# Side-chain requirements of a minibinder against YbeY

The surface that the binder covers on the Burkholderiales endoribonuclease YbeY centres on an exposed strand, flanked by a tyrosine-bearing helix and by a histidine-rich site beside an acidic loop. The 64-residue minibinder pairs its fourth strand with that target strand, while its helix and loops reach the surrounding patches. All structures and binding effects described here come from computation rather than measurement.

Target sequence: MTVEVGADENPDFAHDETDGAGDESDDEDAQGRDPELDLAVQYGDEIGDAQRKSLPKRKVIAEWLEPAIFSDTQFTVRFVGADEGRALNHSYRHKDYATNVLTFAYGEEPDGVTVADLVLCCPVVEKEAREQGKTLVAHYAHLLVHGALHAQGYDHERGEEDAAEMEALEIDILAKLGFPNPYR

Starting binder sequence: MREAVKEQLVRHIAGSRRLRFRRLRVLSLTESDLSDGYRRYTYLLEVTDPDRRVFEGALYVPER

Each step makes one substitution in the binder and compares the variant with the current lead, initially the starting design.

## 1. R18Y

Binder loop residue R18 rests against target Q74, T76 and V115, hydrogen-bonding to T76. With R18Y, the binder is predicted to fall far short of the current lead. No reliable pose emerges, perhaps because a rigid ring cannot reproduce arginine's flexible, charged reach.

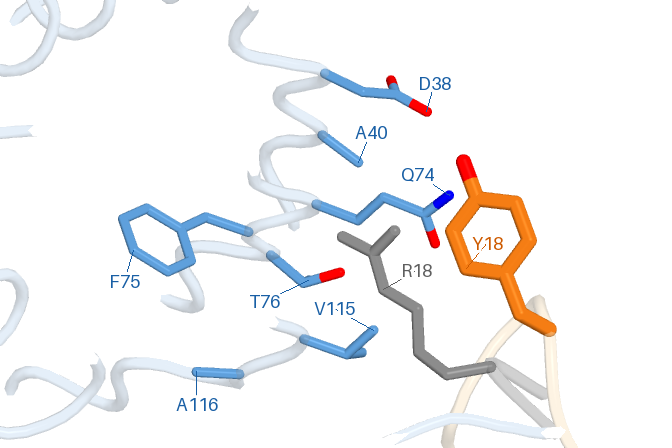
R18Y laid onto the earlier pose, with the old side chain gray, the new one orange and target residues, including Q74, T76 and V115, blue. In every panel, a dashed line is a polar contact in that particular model; some don't hold up in repeat predictions, and the text doesn't count them.

## 2. E63P

E63P alters the binder's terminal loop, where glutamate touches target R93 and makes a backbone hydrogen bond to Y97. The computed effect is about neutral, and the substitution is not kept. Proline only grazes target R93 and T99, but new contacts elsewhere may compensate.

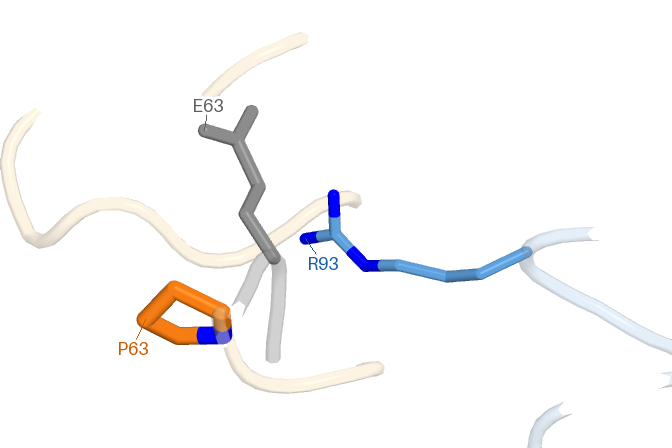
E63P beside target R93.

## 3. R18M

R18M places a flexible, uncharged side chain where arginine meets target Q74, T76 and V115. The change lowers predicted affinity. Methionine finds no lasting contact, which, together with the tyrosine result, suggests that arginine's charged, hydrogen-bonding tip matters.

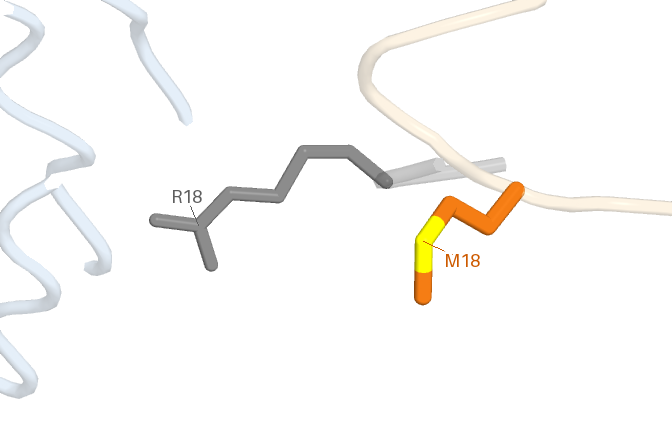
R18M, with the old binder laid onto the new pose.

## 4. Y38R

Y38, in the binder's third strand, hydrogen-bonds to target N100 and lies against V101, H146 and H150. Modelled binding after Y38R is greatly reduced. The binder cannot be placed with confidence; arginine probably lacks the broad ring that suits this site.

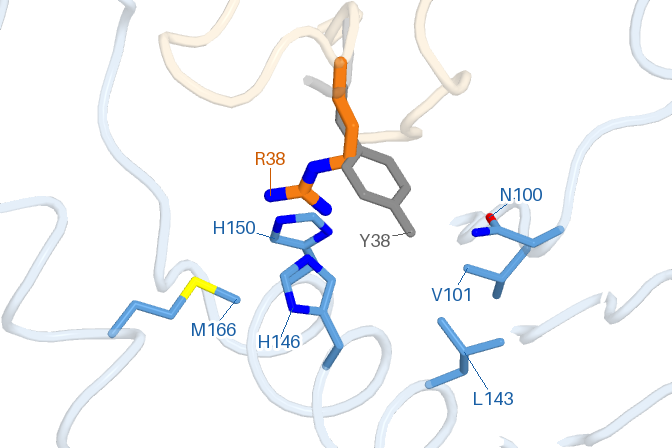
Y38R laid onto the earlier pose, near target N100, V101, H146 and H150.

## 5. Y60Q

Binder Y60, in the fourth strand, pairs its backbone with target T103 and both touches and hydrogen-bonds to H150 and D155. The Y60Q variant is predicted to underperform the current lead by a wide margin. Its pose is uncertain, suggesting that a smaller polar group cannot replace tyrosine's ring and hydroxyl.

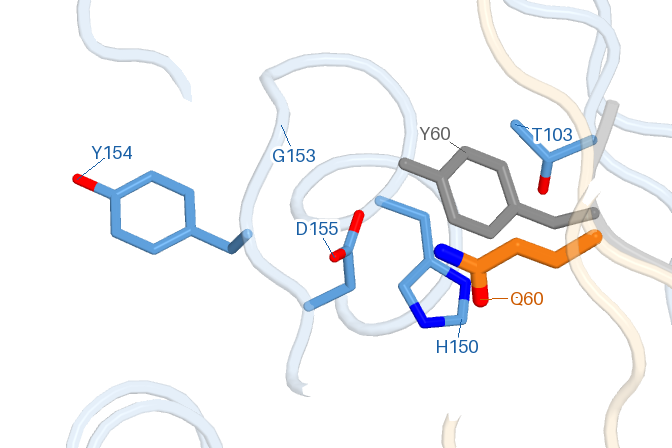
Y60Q laid onto the earlier pose, near target T103, H150 and D155.

## 6. P62D

P62D changes the end of the binder's fourth strand, where proline sits on target T99 and V101 and its backbone bonds to R93. The computed effect is unfavorable. The pose shifts, and aspartate hydrogen-bonds to target T99 and N100 but approaches E128. Charge repulsion and lost packing plausibly outweigh the new bonds.

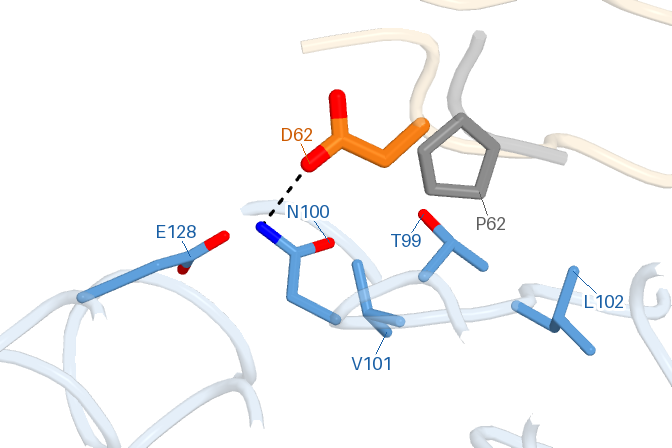
P62D among target T99, N100, V101 and E128.

## 7. Y60F

Y60F removes only the hydroxyl from the tyrosine that hydrogen-bonds to target D155 and the backbone of H150. Predicted affinity drops sharply, and no dependable pose remains. Since glutamine also fares poorly, the position appears to need a hydroxyl held in place by a ring.

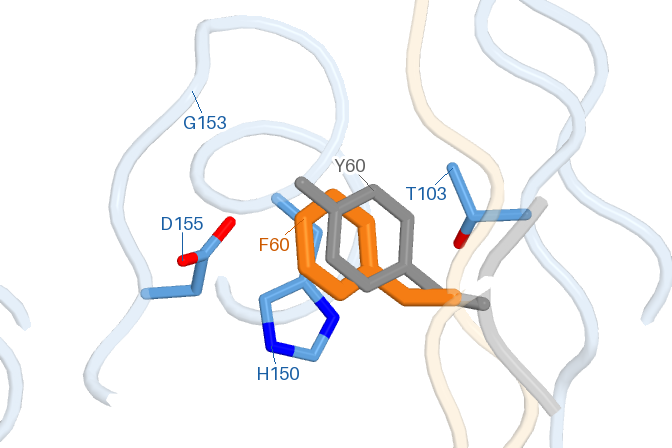
Y60F laid onto the earlier pose, near target T103, H150 and D155.

## 8. D33Y

D33, in the binder's second strand, holds target R158 through a backbone hydrogen bond and a salt bridge. Binding after D33Y is expected to be much weaker. The variant has no well-defined pose, so the costs of lost charge and added bulk cannot be separated.

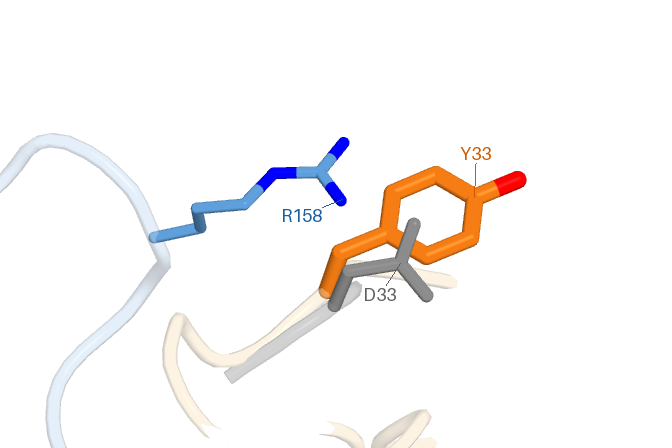
D33Y laid onto the earlier pose, beside target R158.

## 9. G57S

G57, in the binder's fourth strand, only brushes target A105, Y106 and G107. With G57S, the binder is predicted to outperform the current lead, and it takes that role. Serine lies against target Y106 and hydrogen-bonds to its backbone, probably reinforcing the strand pairing. Elsewhere, binder R18 gains a salt bridge to target D38, while binder D33 loses its bridge to R158.

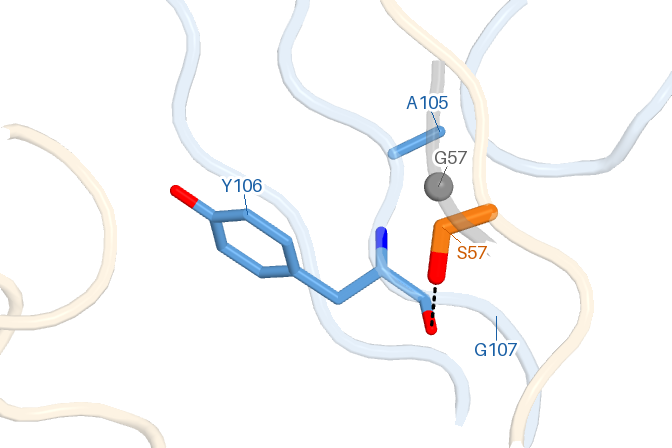
G57S alongside target A105, Y106 and G107.

## 10. E56Y

E56Y replaces a fourth-strand glutamate that makes only marginal contact with target Y106 and G107. The computed effect is strongly unfavorable, leaving no trustworthy pose. The sparse original contacts do not explain so large a loss.

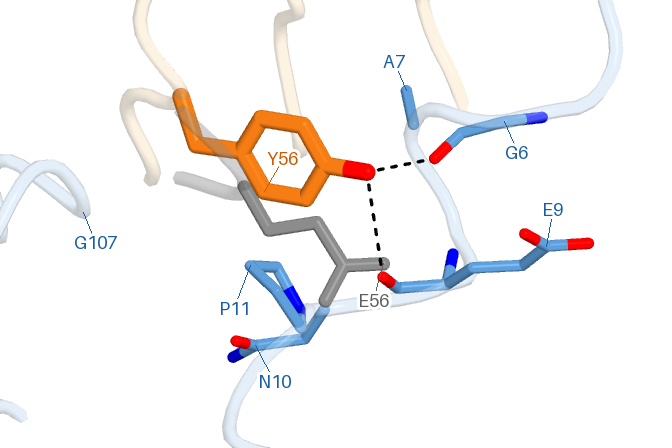
E56Y with target G6, A7, E9 and G107.

## 11. F55L

Binder F55, also in the fourth strand, leans on target E108, E109 and P110. F55L greatly increases predicted affinity and is carried forward. Leucine contacts target Y106 and E109; a smaller aliphatic group may fit better here, although the contacts hardly account for the size of the gain.

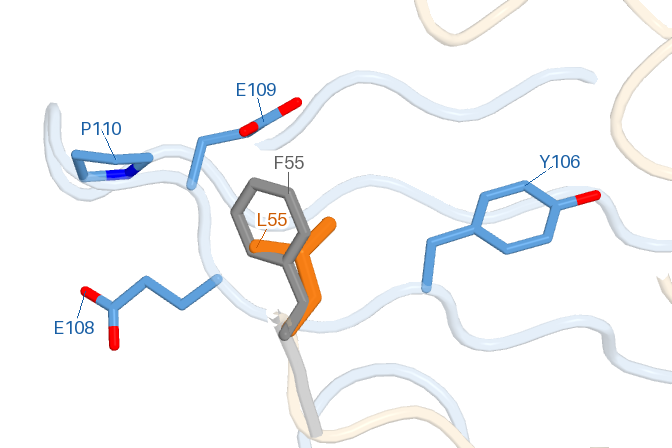
F55L near target Y106, E108, E109 and P110.

## 12. L19Y

Binder loop residue L19 touches target Y106 and V115. Modelled binding improves after L19Y, which joins the current lead. Tyrosine keeps both contacts and adds packing and a hydrogen bond with target E109, a likely source of the benefit. Nearby, binder R17 gains a salt bridge to target D38, although some hydrogen bonds elsewhere disappear.

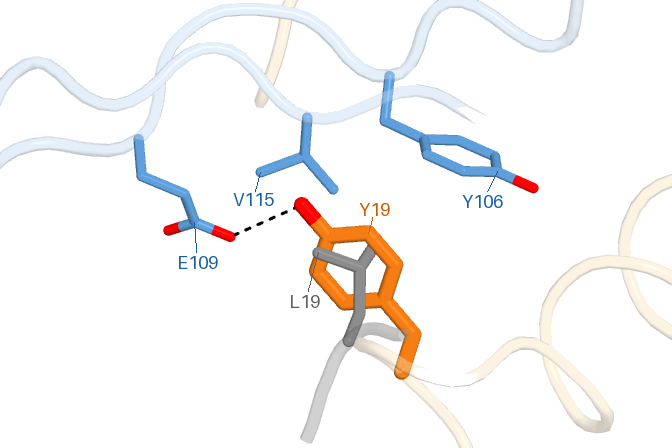
L19Y with target Y106, E109 and V115.

## 13. H12Y

H12, on the binder's helix, rests on target F104. The H12Y variant is predicted to trail far behind the current lead. Tyrosine retains that contact, reaches target L88 and hydrogen-bonds to D117, so the contacts leave the loss unexplained. Crowding by the larger ring is one possibility.

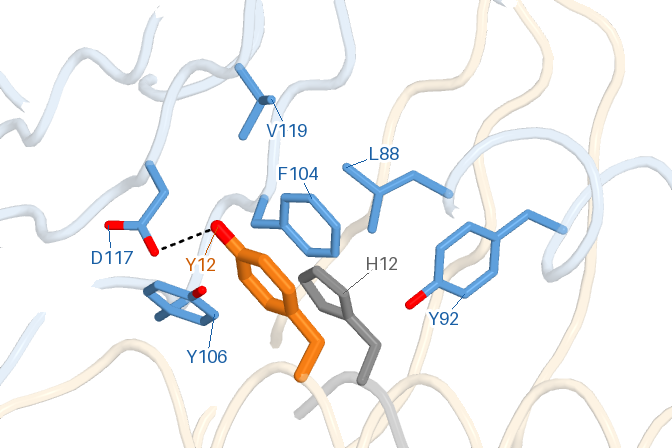
H12Y among target L88, F104 and D117.

## 14. R22P

R22P alters a binder loop residue that merely skims target V3 and E4. The computed effect is highly unfavorable. Proline makes no persistent target contact, and with so little interface at stake, the cost may come from constraining the loop's backbone.

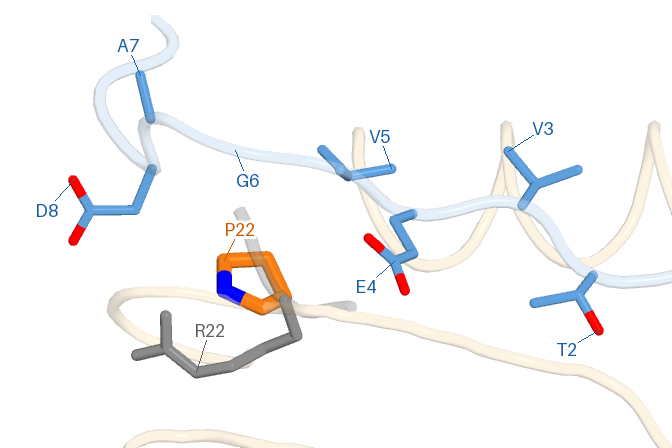
R22P near target V3, E4 and V5.

## 15. D36F

D36, in the loop between the binder's second and third strands, hydrogen-bonds to target H146 and H150. D36F severely reduces predicted affinity, and no convincing pose is found. Phenylalanine's side chain cannot make those bonds and may be too bulky.

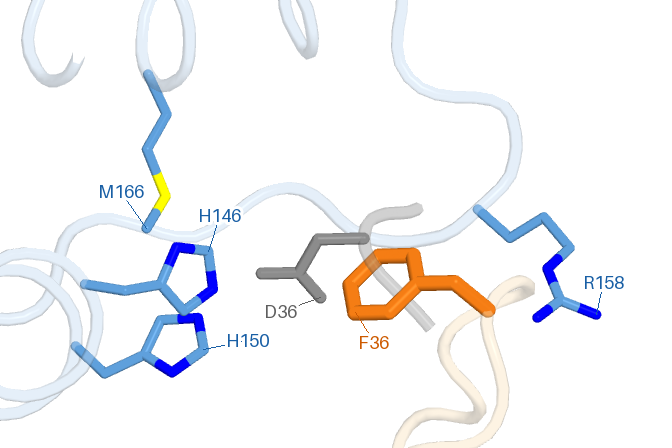
D36F laid onto the earlier pose, near target H146, H150, R158 and M166.

## 16. D36G

D36G removes the side chain that engages target H146 and H150. Binding is expected to be far weaker, and the pose is again unresolved. Because glycine adds no bulk, the missing carboxylate is the likeliest cause common to both replacements.

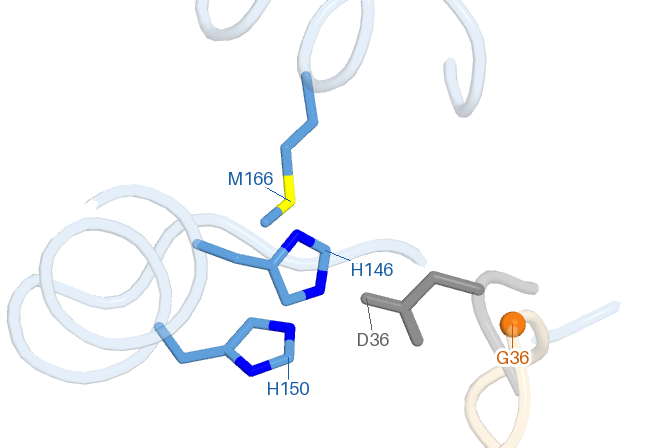
D36G laid onto the earlier pose, near target H146, H150 and M166.

## 17. L9Q

L9, on the binder's helix, nestles against target Y92 and F104. With L9Q, the binder is predicted to perform much worse than the current lead. Glutamine hydrogen-bonds to the backbone of target L88 but leaves both rings, apparently a poor exchange for nonpolar packing.

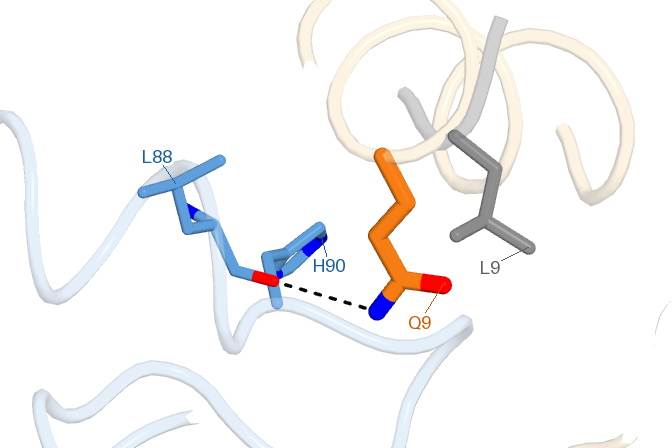
L9Q near target L88 and H90, with the old binder laid onto the new pose.

## What the YbeY surface asks of a binder

The best design of the series carries L19Y+F55L+S57 from G57S, and is predicted to bind far better than the start, with a confidently modelled interface.

Final binder sequence: MREAVKEQLVRHIAGSRRYRFRRLRVLSLTESDLSDGYRRYTYLLEVTDPDRRVLESALYVPER

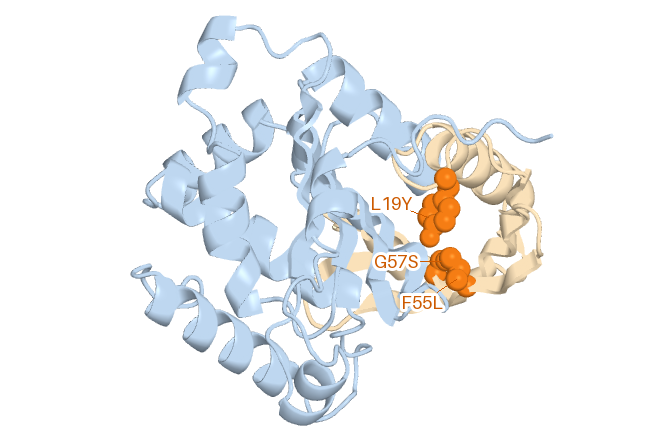
The whole final complex, with the target pale blue, the binder pale orange and the side chains changed by L19Y+F55L+G57S as orange spheres.

The predictions favor a fourth strand paired with target T103 and A105, bearing leucine at binder position 55, a small hydrogen-bonding serine at 57, tyrosine with its hydroxyl at 60 and proline at 62. At target H146 and H150, they favor a carboxylate from binder position 36 and a tyrosine ring from 38. On the binder's helix, nonpolar L9 and compact H12 suit the patch around target F104. In the following binder loop, arginine is preferred at 18, and tyrosine at 19 combines packing with a bond to target E109.

The same predictions argue against an acid at binder position 62, near target E128, against tyrosine at binder positions 12, 18, 33 or 56, and against proline at 22. New hydrogen bonds appear most useful when the existing packing survives, and even lightly contacting positions can be costly to change.